# Trying substitutions in a minibinder against a spore coat protein

The target is a spore coat protein from the Parcubacteria group, possibly a single domain of it. Its binding site is an exposed strand edge, flanked by the start of the chain and a loop near the end.

Target sequence: MIQGVAIKKVTAHKSEDGFFAELAKAGEEIFHEIRQTSYSETSAGAIKAFHNHKEYWEMWCVIKGRAKIVLADIREDSPTKGEIEVVMTGEGDMKVIAIPPGVAHGYQVLGTTPMGIIYHAGKEYDPANPGIEEIPHDSPMIGFDWSAV

The starting 79-residue minibinder: MIELFKFVFQSKPSEEFQELVKEFQELAKDVKNKKEFAALGNQFFAEAQARGFPVSYMHYRVEDGDLVLYVSSNYEDLQ

Modelled complex:
Amino acid sequence: MIQGVAIKKVTAHKSEDGFFAELAKAGEEIFHEIRQTSYSETSAGAIKAFHNHKEYWEMWCVIKGRAKIVLADIREDSPTKGEIEVVMTGEGDMKVIAIPPGVAHGYQVLGTTPMGIIYHAGKEYDPANPGIEEIPHDSPMIGFDWSAV
Amino acid sequence: MIELFKFVFQSKPSEEFQELVKEFQELAKDVKNKKEFAALGNQFFAEAQARGFPVSYMHYRVEDGDLVLYVSSNYEDLQ
């Protein structure tokens, strides 16, 4: 596993009326400070990658649809530098993914329906200084191929 | 630089899924670079999904100058 990345399998407690699931709890390995929680929906087939946050952690949970989550370790001092992890997740198979500062991250929506994702961020979004590095999804620096879904 | 490209399946698959894994292990021998290997990994995922074989996790790891793709049909197999 890329150093510092953690993945929690979410348990859904089903009932006649739906389900209940705990996502992230303080004291769990995946848990990092939350300064902002955000939600987005993304169209089927779309790619949102790569982003890199050098100053803070994020925790991700796909709660609607399905996605291919891709993490790339581009940190100069990492023992896992150059490694890539691919996690398939979403409805019926939810996971919480803890993403360390400096690990490039993104996703592609799988299937034919929109994907919904919760972001827990260790920093509040500041439009004047967002602290987000953008890397092209097809950058040779990372070397990931998104073409087959 | 990367010496070899290797494909490793970390679970105990059904017999039919083992044949798909062996096929892609052979295809990996003809891979020339990291881009082609990433494409091979995506092809494996697409083939596995089309045949109803669950793939929940893939890890491209550098080992002794080789690039190794570890694939799991169940994330719990990594624990």
């Amino acid at each position: 596993m890329i150093q510092g990345v953690a993945i929690k399998k979410v348990t859904a407690h089903k009932s006649e009326d739906g389900f209940f699931a705990e996502l992230a709890k303080a004291g769990e390995e995946i848990f990092h400070e939350i300064r902002q929680t955000s939600y987005s929906e993304t169209s089927a087939g779309a790619i949102k990658a790569f982003h890199n946050h050098k100053e803070y952690w994020e925790m991700w949970c796909v709660i609607k649809g399905r996605a291919k989550i891709v993490l790339a370790d581009i940190r100069e001092d990492s023992p896992t530098k150059g490694e890539i992890e691919v996690v398939m997740t979403g409805e019926g198979d939810m996971k919480v993914i803890a993403i360390p500062p400096g690990v490039a991250h993104g996703y592609q929506v799988l299937g034919t329906t929109p994907m919904g994702i919760i972001y827990h961020a260790g920093k509040e979004y500041d439009p004047a200084n967002p602290g987000i590095e953008e890397i092209p999804h097809d950058s040779p620096m990372i070397g990931f191929d998104w073409s087959a879904v | 630089m990367i010496e070899l490209f290797k494909f490793v399946f970390q679970s105990k698959p059904s017999e039919e899924f083992q044949e798909l894994v062996k096929e892609f292990q052979e295809l990996a021998k003809d891979v020339k670079n990291k881009k082609e290997f990433a494409a091979l990994g995506n092809q494996f995922f697409a083939e596995a999904q089309a045949r109803g074989f669950p793939v929940s996790y893939m890890h491209y790891r550098v080992e002794d100058g080789d690039l190794v793709l570890y694939v799991s049909s169940n994330y719990e197999d990594l624990q």

All structures and outcomes here were computed, and none was measured in an experiment.

Initially, the binder's second strand paired with the target's edge, with binder Ser56, Met58 and Tyr60 making backbone hydrogen bonds to target Met88, Val86 and Ile84. The binder's second helix lay against the target loop around Phe144 and Asp145. A script chose the substitutions, which are all in the binder. Each trial was built on and compared with the parent, meaning the best design so far.

## Trial 1: S56W + Y57M

In the binder's second strand, Ser56 paired with target Met88, while Tyr57 hydrogen-bonded to target Glu85 and leaned on Val87. What the pair did, basically, was reduce predicted binding drastically. No reliable complex emerged. Tryptophan may have crowded the strand pairing, and methionine lacks tyrosine's hydroxyl, but either could have been responsible.

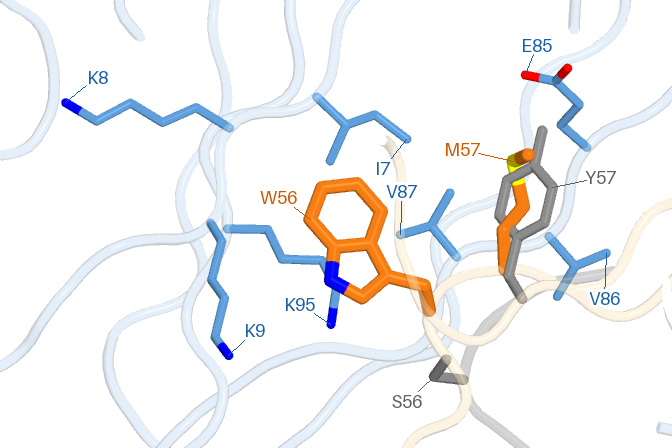
S56W and Y57M near target Glu85, Val87 and Lys95, with old side chains gray, new ones orange and target residues blue. Dashes in these pictures mark polar contacts in a single prediction; the text follows the consensus of the predictions, so the two can differ.

## Trial 2: E76I

Binder Glu76, in a loop, only grazed target Lys9. Computationally, the binder carrying E76I bound far less favorably than the parent. It could not be docked with confidence. Losing a negative charge near lysine may have mattered, though so faint a contact hardly explains the drop.

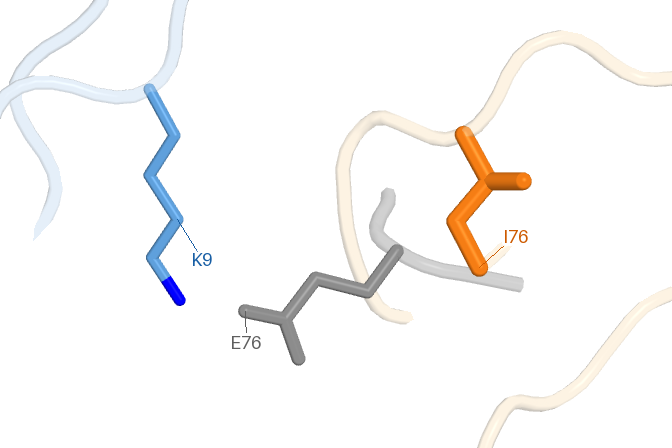
E76I beside target Lys9.

## Trial 3: S56R + R61D

These sat at opposite ends of the paired strand, Ser56 bonding to target Met88 and Arg61 resting on target Glu83. With both substitutions, the binder was expected to bind much less avidly. Its placement became uncertain. Arginine may have been too bulky at 56, or Asp61 may have repelled Glu83.

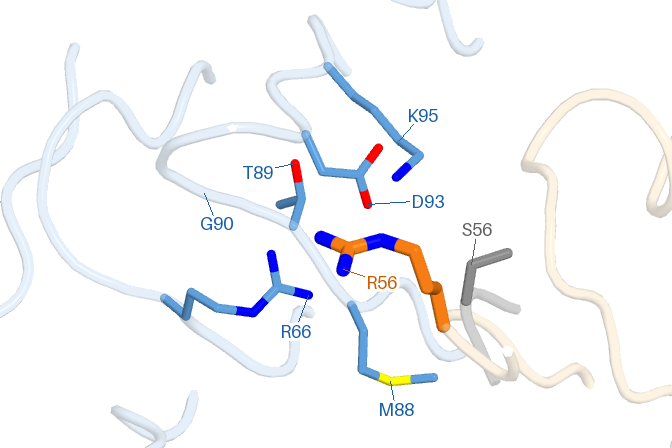
S56R laid onto the parent's pose, near target Arg66, Met88 and Lys95.

## Trial 4: A38N + Y75R

Binder Ala38, in the second helix, touched target Phe144, and loop residue Tyr75 lay against target Met1 and Ile7. The pair boosted predicted binding, and this became the parent.

Asn38 hydrogen-bonded to the backbone of target Gly143. Arg75 kept tyrosine's partners, added Val5 with a backbone hydrogen bond, and formed a salt bridge with Glu85. Arginine plausibly suited this spot because its long stem can cover nonpolar residues while its tip reaches an acid, although the credit could not be divided here. Elsewhere, binder Asn74 gained a hydrogen bond to target Lys9, while those to target Ile142 and Lys68 were lost.

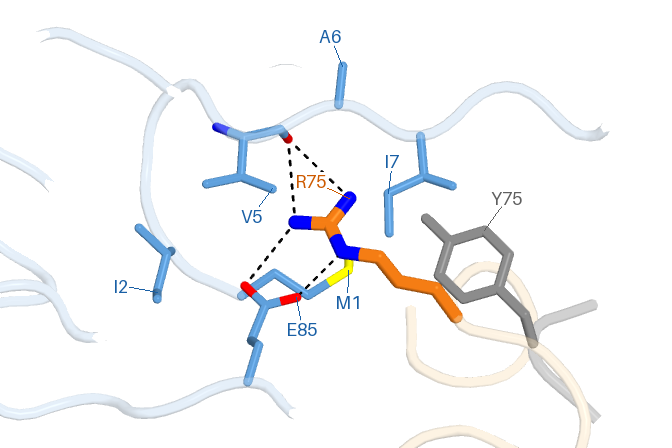
Y75R near target Met1, Val5, Ile7 and Glu85, with the old binder laid onto the new pose.

## Trial 5: M58K + R75S

Met58 paired with and covered target Val86 in mid-strand, while Arg75 linked the target's first residues to Glu85. Computationally, this variant bound far more poorly than the parent. No dependable binding arrangement was found. Lysine probably fit badly against valine, and serine seems too short to replace arginine.

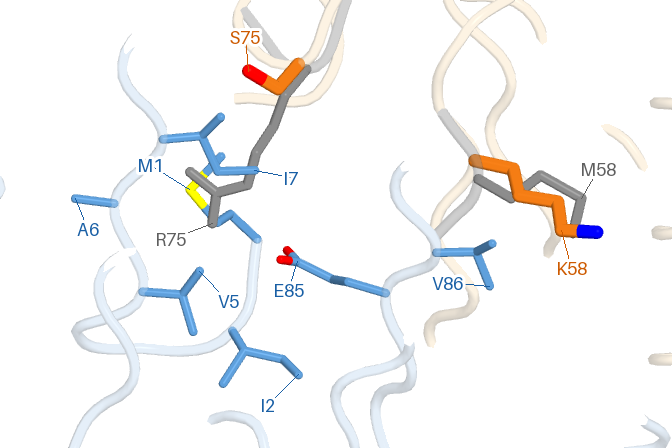
M58K and R75S near target Val5, Ile7, Glu85 and Val86.

## Trial 6: K34H + Y60L

Helix residue Lys34 brushed target Gly82 and Ile142, and strand residue Tyr60 paired with and covered target Ile84. With these substitutions, the binder was predicted to bind much less avidly. His34 made no lasting contact, while Leu60 kept both interactions with Ile84. Leucine may offer less surface than an aromatic ring, but the contacts left the size of the loss unexplained.

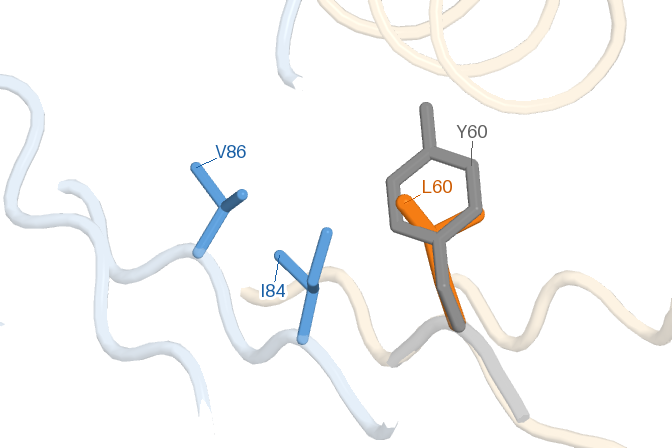
Y60L beside target Ile84 and Val86.

## Trial 7: R75K

This kept the positive charge at the loop position touching target Met1, Val5, Ile7 and Glu85. What R75K did was reduce predicted binding. Lys75 held none of those contacts steadily, and binder Asn74 lost its bond to target Lys9. Charge alone seemed insufficient, perhaps because arginine's flat tip offers more hydrogen-bonding and packing options.

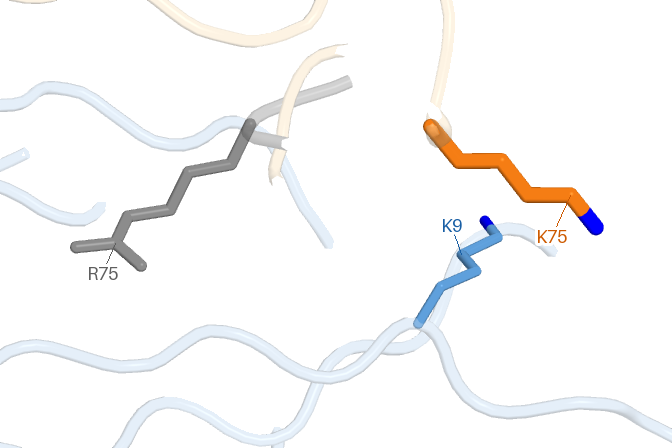
R75K and target Lys9, with the old binder laid onto the new pose.

## Trial 8: A50R

Ala50, in the second helix, had no persistent contact with the target. Computationally, the binder carrying A50R bound more favorably, and it became the parent. Arg50 made no persistent contact either, so the interface did not explain the gain.

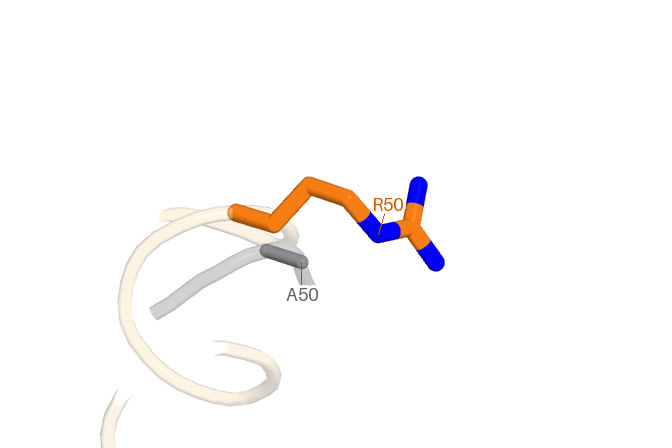
A50R, with no target residue close enough to draw.

## Trial 9: A39G + R75E

Helix residue Ala39 touched target Asp145, and Arg75 held its salt bridge to target Glu85. With this pair, the modelled binder bound far less avidly. Gly39 scarcely reached Asp145. Glu75 kept Ile7 and formed a salt bridge with target Lys95, but gave up Met1, Val5 and Glu85. The new bridge apparently could not compensate, and glycine may also have loosened the helix.

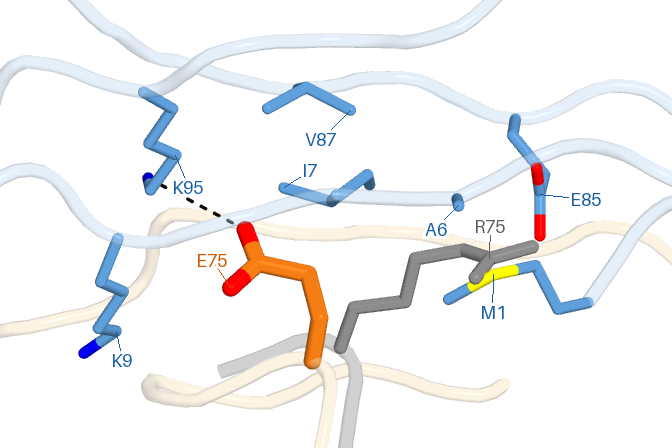
R75E near target Ile7, Glu85 and Lys95.

## Trial 10: Q49M

Gln49, in the second helix, rested against target Met88. The substitution lowered predicted binding. Met49 still touched Met88, and binder Gln43 gained contact with target Ala148, so the cause was unclear. The position may prefer a polar side chain.

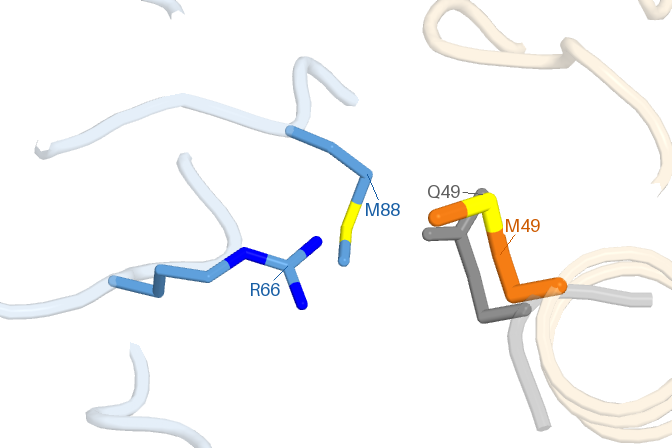
Q49M near target Arg66 and Met88.

## Trial 11: F45M + R75N

Helix residue Phe45 covered target Val86 and Met88, while Arg75 reached target Met1, Val5, Ile7 and Glu85. Computationally, the variant compared unfavorably with the parent. Met45 retained only Met88 and Asn75 only Ile7, and binder Arg61 lost a salt bridge with target Glu83. Thinner coverage at either position could account for the decline.

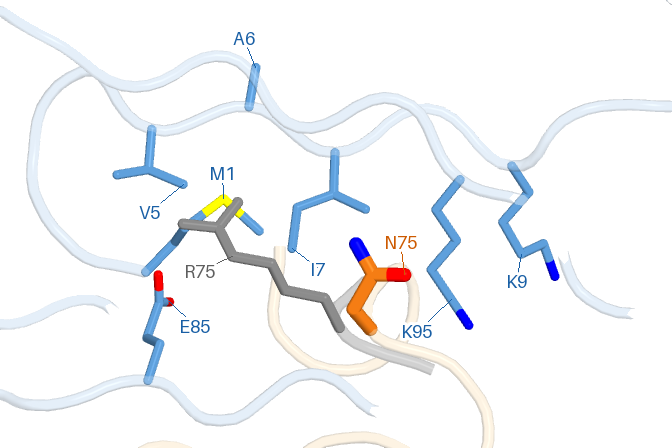
R75N near target Val5, Ile7 and Glu85.

## Trial 12: N33T

Asn33 sat in the loop before the second helix, without a stable target contact. With N33T, the binder was expected to bind about as before, and the parent stayed. Thr33 also remained off the interface, which probably explains the tolerance.

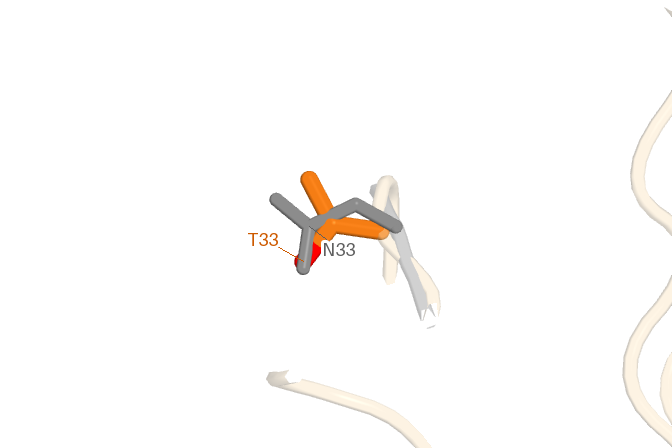
N33T, with no target residue within drawing range.

## Trial 13: Y57F + E76Q

Strand residue Tyr57 hydrogen-bonded to target Glu85 and touched Val87, while loop residue Glu76 skimmed target Lys9. Together, the substitutions weakened predicted binding. Phe57 lay against target Ile7, Lys9, Val87 and Lys95 but lost Glu85, and Gln76 made no steady contact. The missing hydroxyl or the missing charge may have outweighed the added packing.

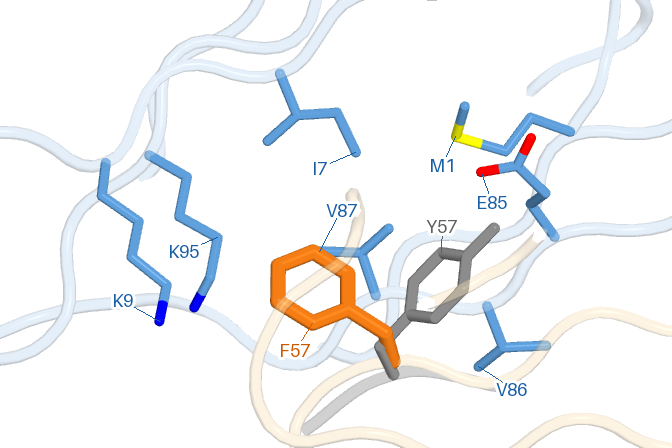
Y57F near target Ile7, Glu85, Val87 and Lys95.

## Trial 14: N42K + S56V

Helix residue Asn42 touched target Phe144 and hydrogen-bonded to the backbone of Asp145, while Ser56 paired with target Met88. Computationally, this binder bound far less favorably than the parent. No convincing complex formed. Lysine may have disrupted the fit against the loop, or position 56 may again have lacked room for something larger than serine.

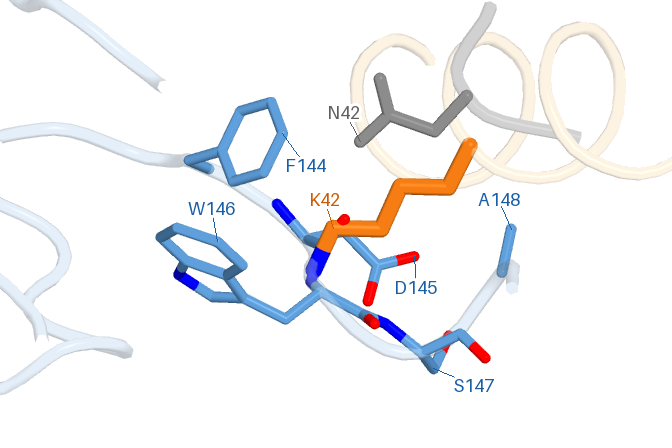
N42K laid onto the parent's pose, near target Phe144, Asp145 and Ala148.

## Trial 15: Q43I + R75Y

Helix residue Gln43 lightly touched target Ala148, and Arg75, here returned to its original tyrosine, bridged target Val5 and Glu85. With both substitutions, the binder was predicted to bind much less avidly. Ile43 remained marginal. Tyr75 touched Met1 and Ile7 and hydrogen-bonded to the Ile7 backbone, but lost Val5 and the salt bridge. That again suggested arginine mattered, though Q43I may have contributed.

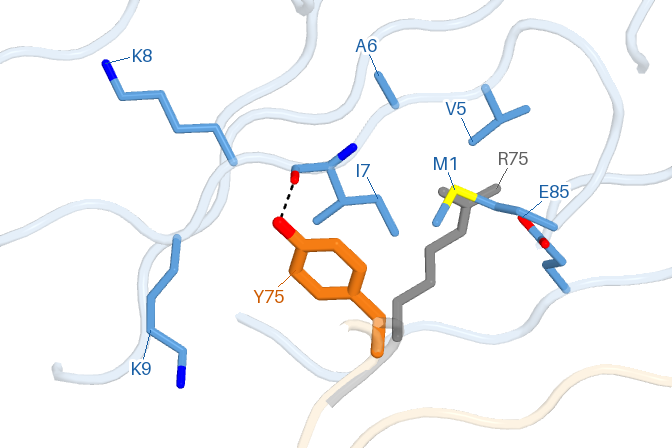
R75Y near target Met1, Val5, Ile7 and Glu85.

## Trial 16: N38T + R61F

Helix residue Asn38 hydrogen-bonded to the backbone of target Gly143, and strand residue Arg61 formed a salt bridge with target Glu83. What the pair did was raise predicted binding, making this the parent.

Thr38 bonded to the backbones of Gly143 and Asp145 and touched Phe144, while Phe61 lay against Glu83 without a salt bridge. Binder Lys34 also bonded to the backbone of target Ile142, and Lys35 met Asp145. Threonine's hydroxyl and methyl plausibly suited a loop offering both backbone and an aromatic ring, though neither substitution was tested alone.

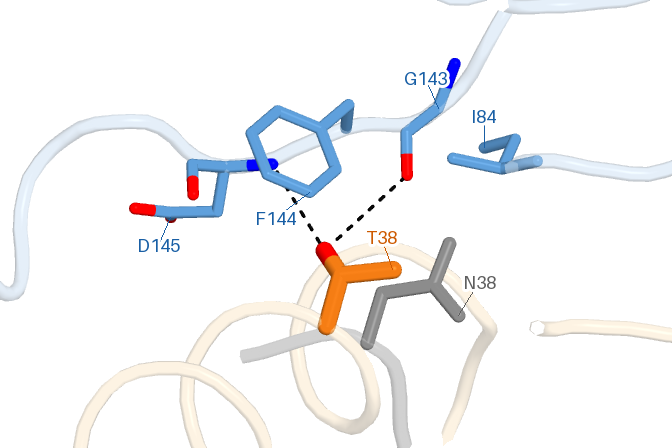
N38T near target Gly143, Phe144 and Asp145.

## Trial 17: K35R

Lys35, early in the second helix, rested against target Asp145. Computationally, the binder carrying K35R bound comparably to the parent, which was retained. Arg35 added a salt bridge with Asp145 and hydrogen bonds to the backbones of target Asp138 and Phe144. Such bonds may gain little when they replace bonds to water.

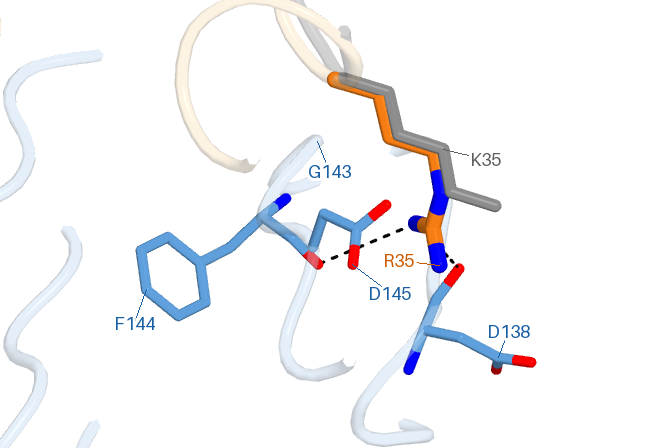
K35R near target Asp138, Phe144 and Asp145.

## Trial 18: K34M + L78I

Helix residue Lys34 hydrogen-bonded to the backbones of target Gly82 and Ile142, and Leu78, in the binder's tail, grazed target Met1. With this pair, expected binding was about the same, so neither was kept. Met34 settled against target Ile84, and Ile78 remained peripheral. Nonpolar packing may have offset the lost hydrogen bonds.

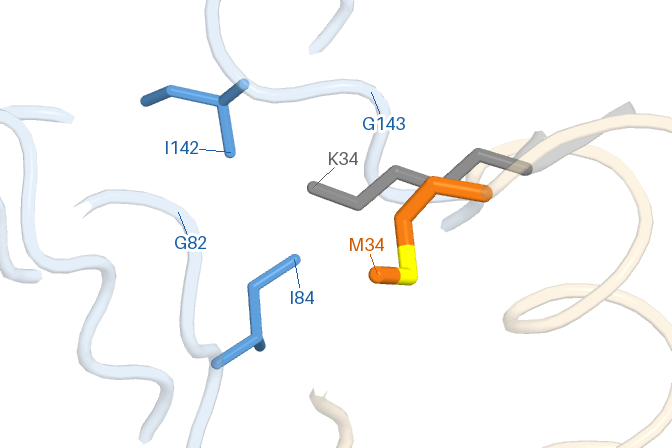
K34M near target Gly82, Ile84 and Ile142.

## Trial 19: F17E + N74D

Phe17, in the first helix, had no regular target contact, while loop residue Asn74 touched target Lys9. The pair improved predicted binding and was kept. Glu17 stayed off the interface, and Asp74 formed a salt bridge with Lys9. That charge pairing is the likelier explanation, although an indirect effect of F17E could not be excluded.

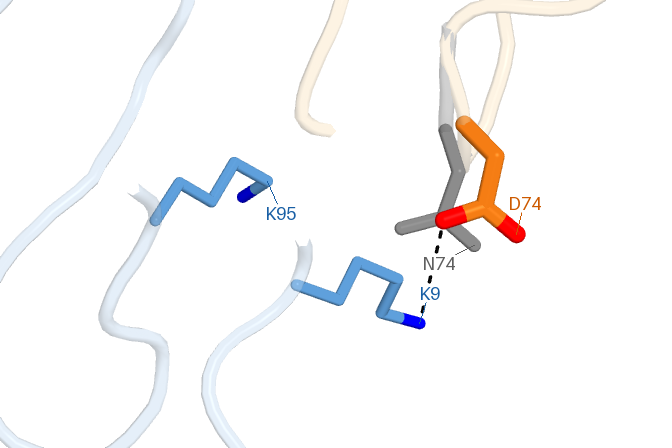
N74D near target Lys9 and Lys95.

## The best design

The design from trial 19 was the best overall and was predicted to bind far better than the start, with a confidently modelled interface. It carried F17E + A38T + A50R + R61F + N74D + Y75R.

Final sequence: MIELFKFVFQSKPSEEEQELVKEFQELAKDVKNKKEFTALGNQFFAEAQRRGFPVSYMHYFVEDGDLVLYVSSDREDLQ

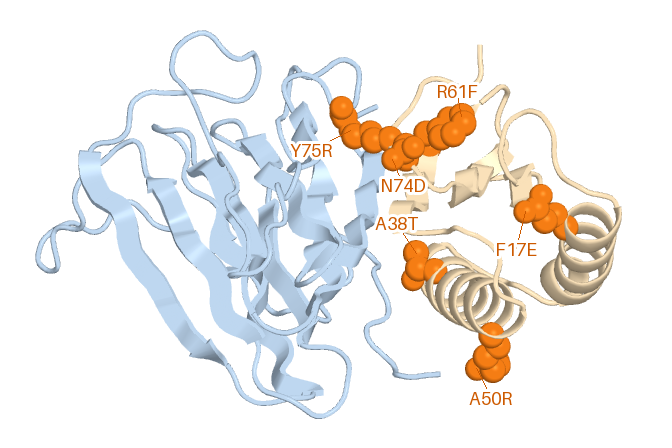
The final complex, with the target pale blue, the binder pale orange and side chains that differ from the start as orange spheres.

## What this target wants

The predictions favor a binder strand whose positions 56, 58 and 60 pair with target Met88, Val86 and Ile84. The preferred side chains were small serine at 56, nonpolar methionine at 58 and tyrosine at 57 and 60, with the Tyr57 hydroxyl reaching target Glu85. Binder His59 hydrogen-bonded to target Glu83, while position 61 did not need a positive charge. Larger residues at 56 and lysine at 58 look risky, though they were tried only in pairs.

In the binder's loop, the predictions favor arginine at 75, spanning target Met1, Val5, Ile7 and Glu85. Every variant that replaced it did worse, even with lysine. Acidic residues at 74 and 76, near target Lys9, also appear preferable, and isoleucine at 76 is best avoided.

Along the helix, the predictions favor compact polar residues, Thr38 and Asn42, against the backbone of the target's Phe144 loop, with Phe45 covering target Met88 and glutamine rather than methionine at 49. Arg50 helped for reasons the contacts did not reveal, while positions 33 to 35 tolerated some changes without benefit.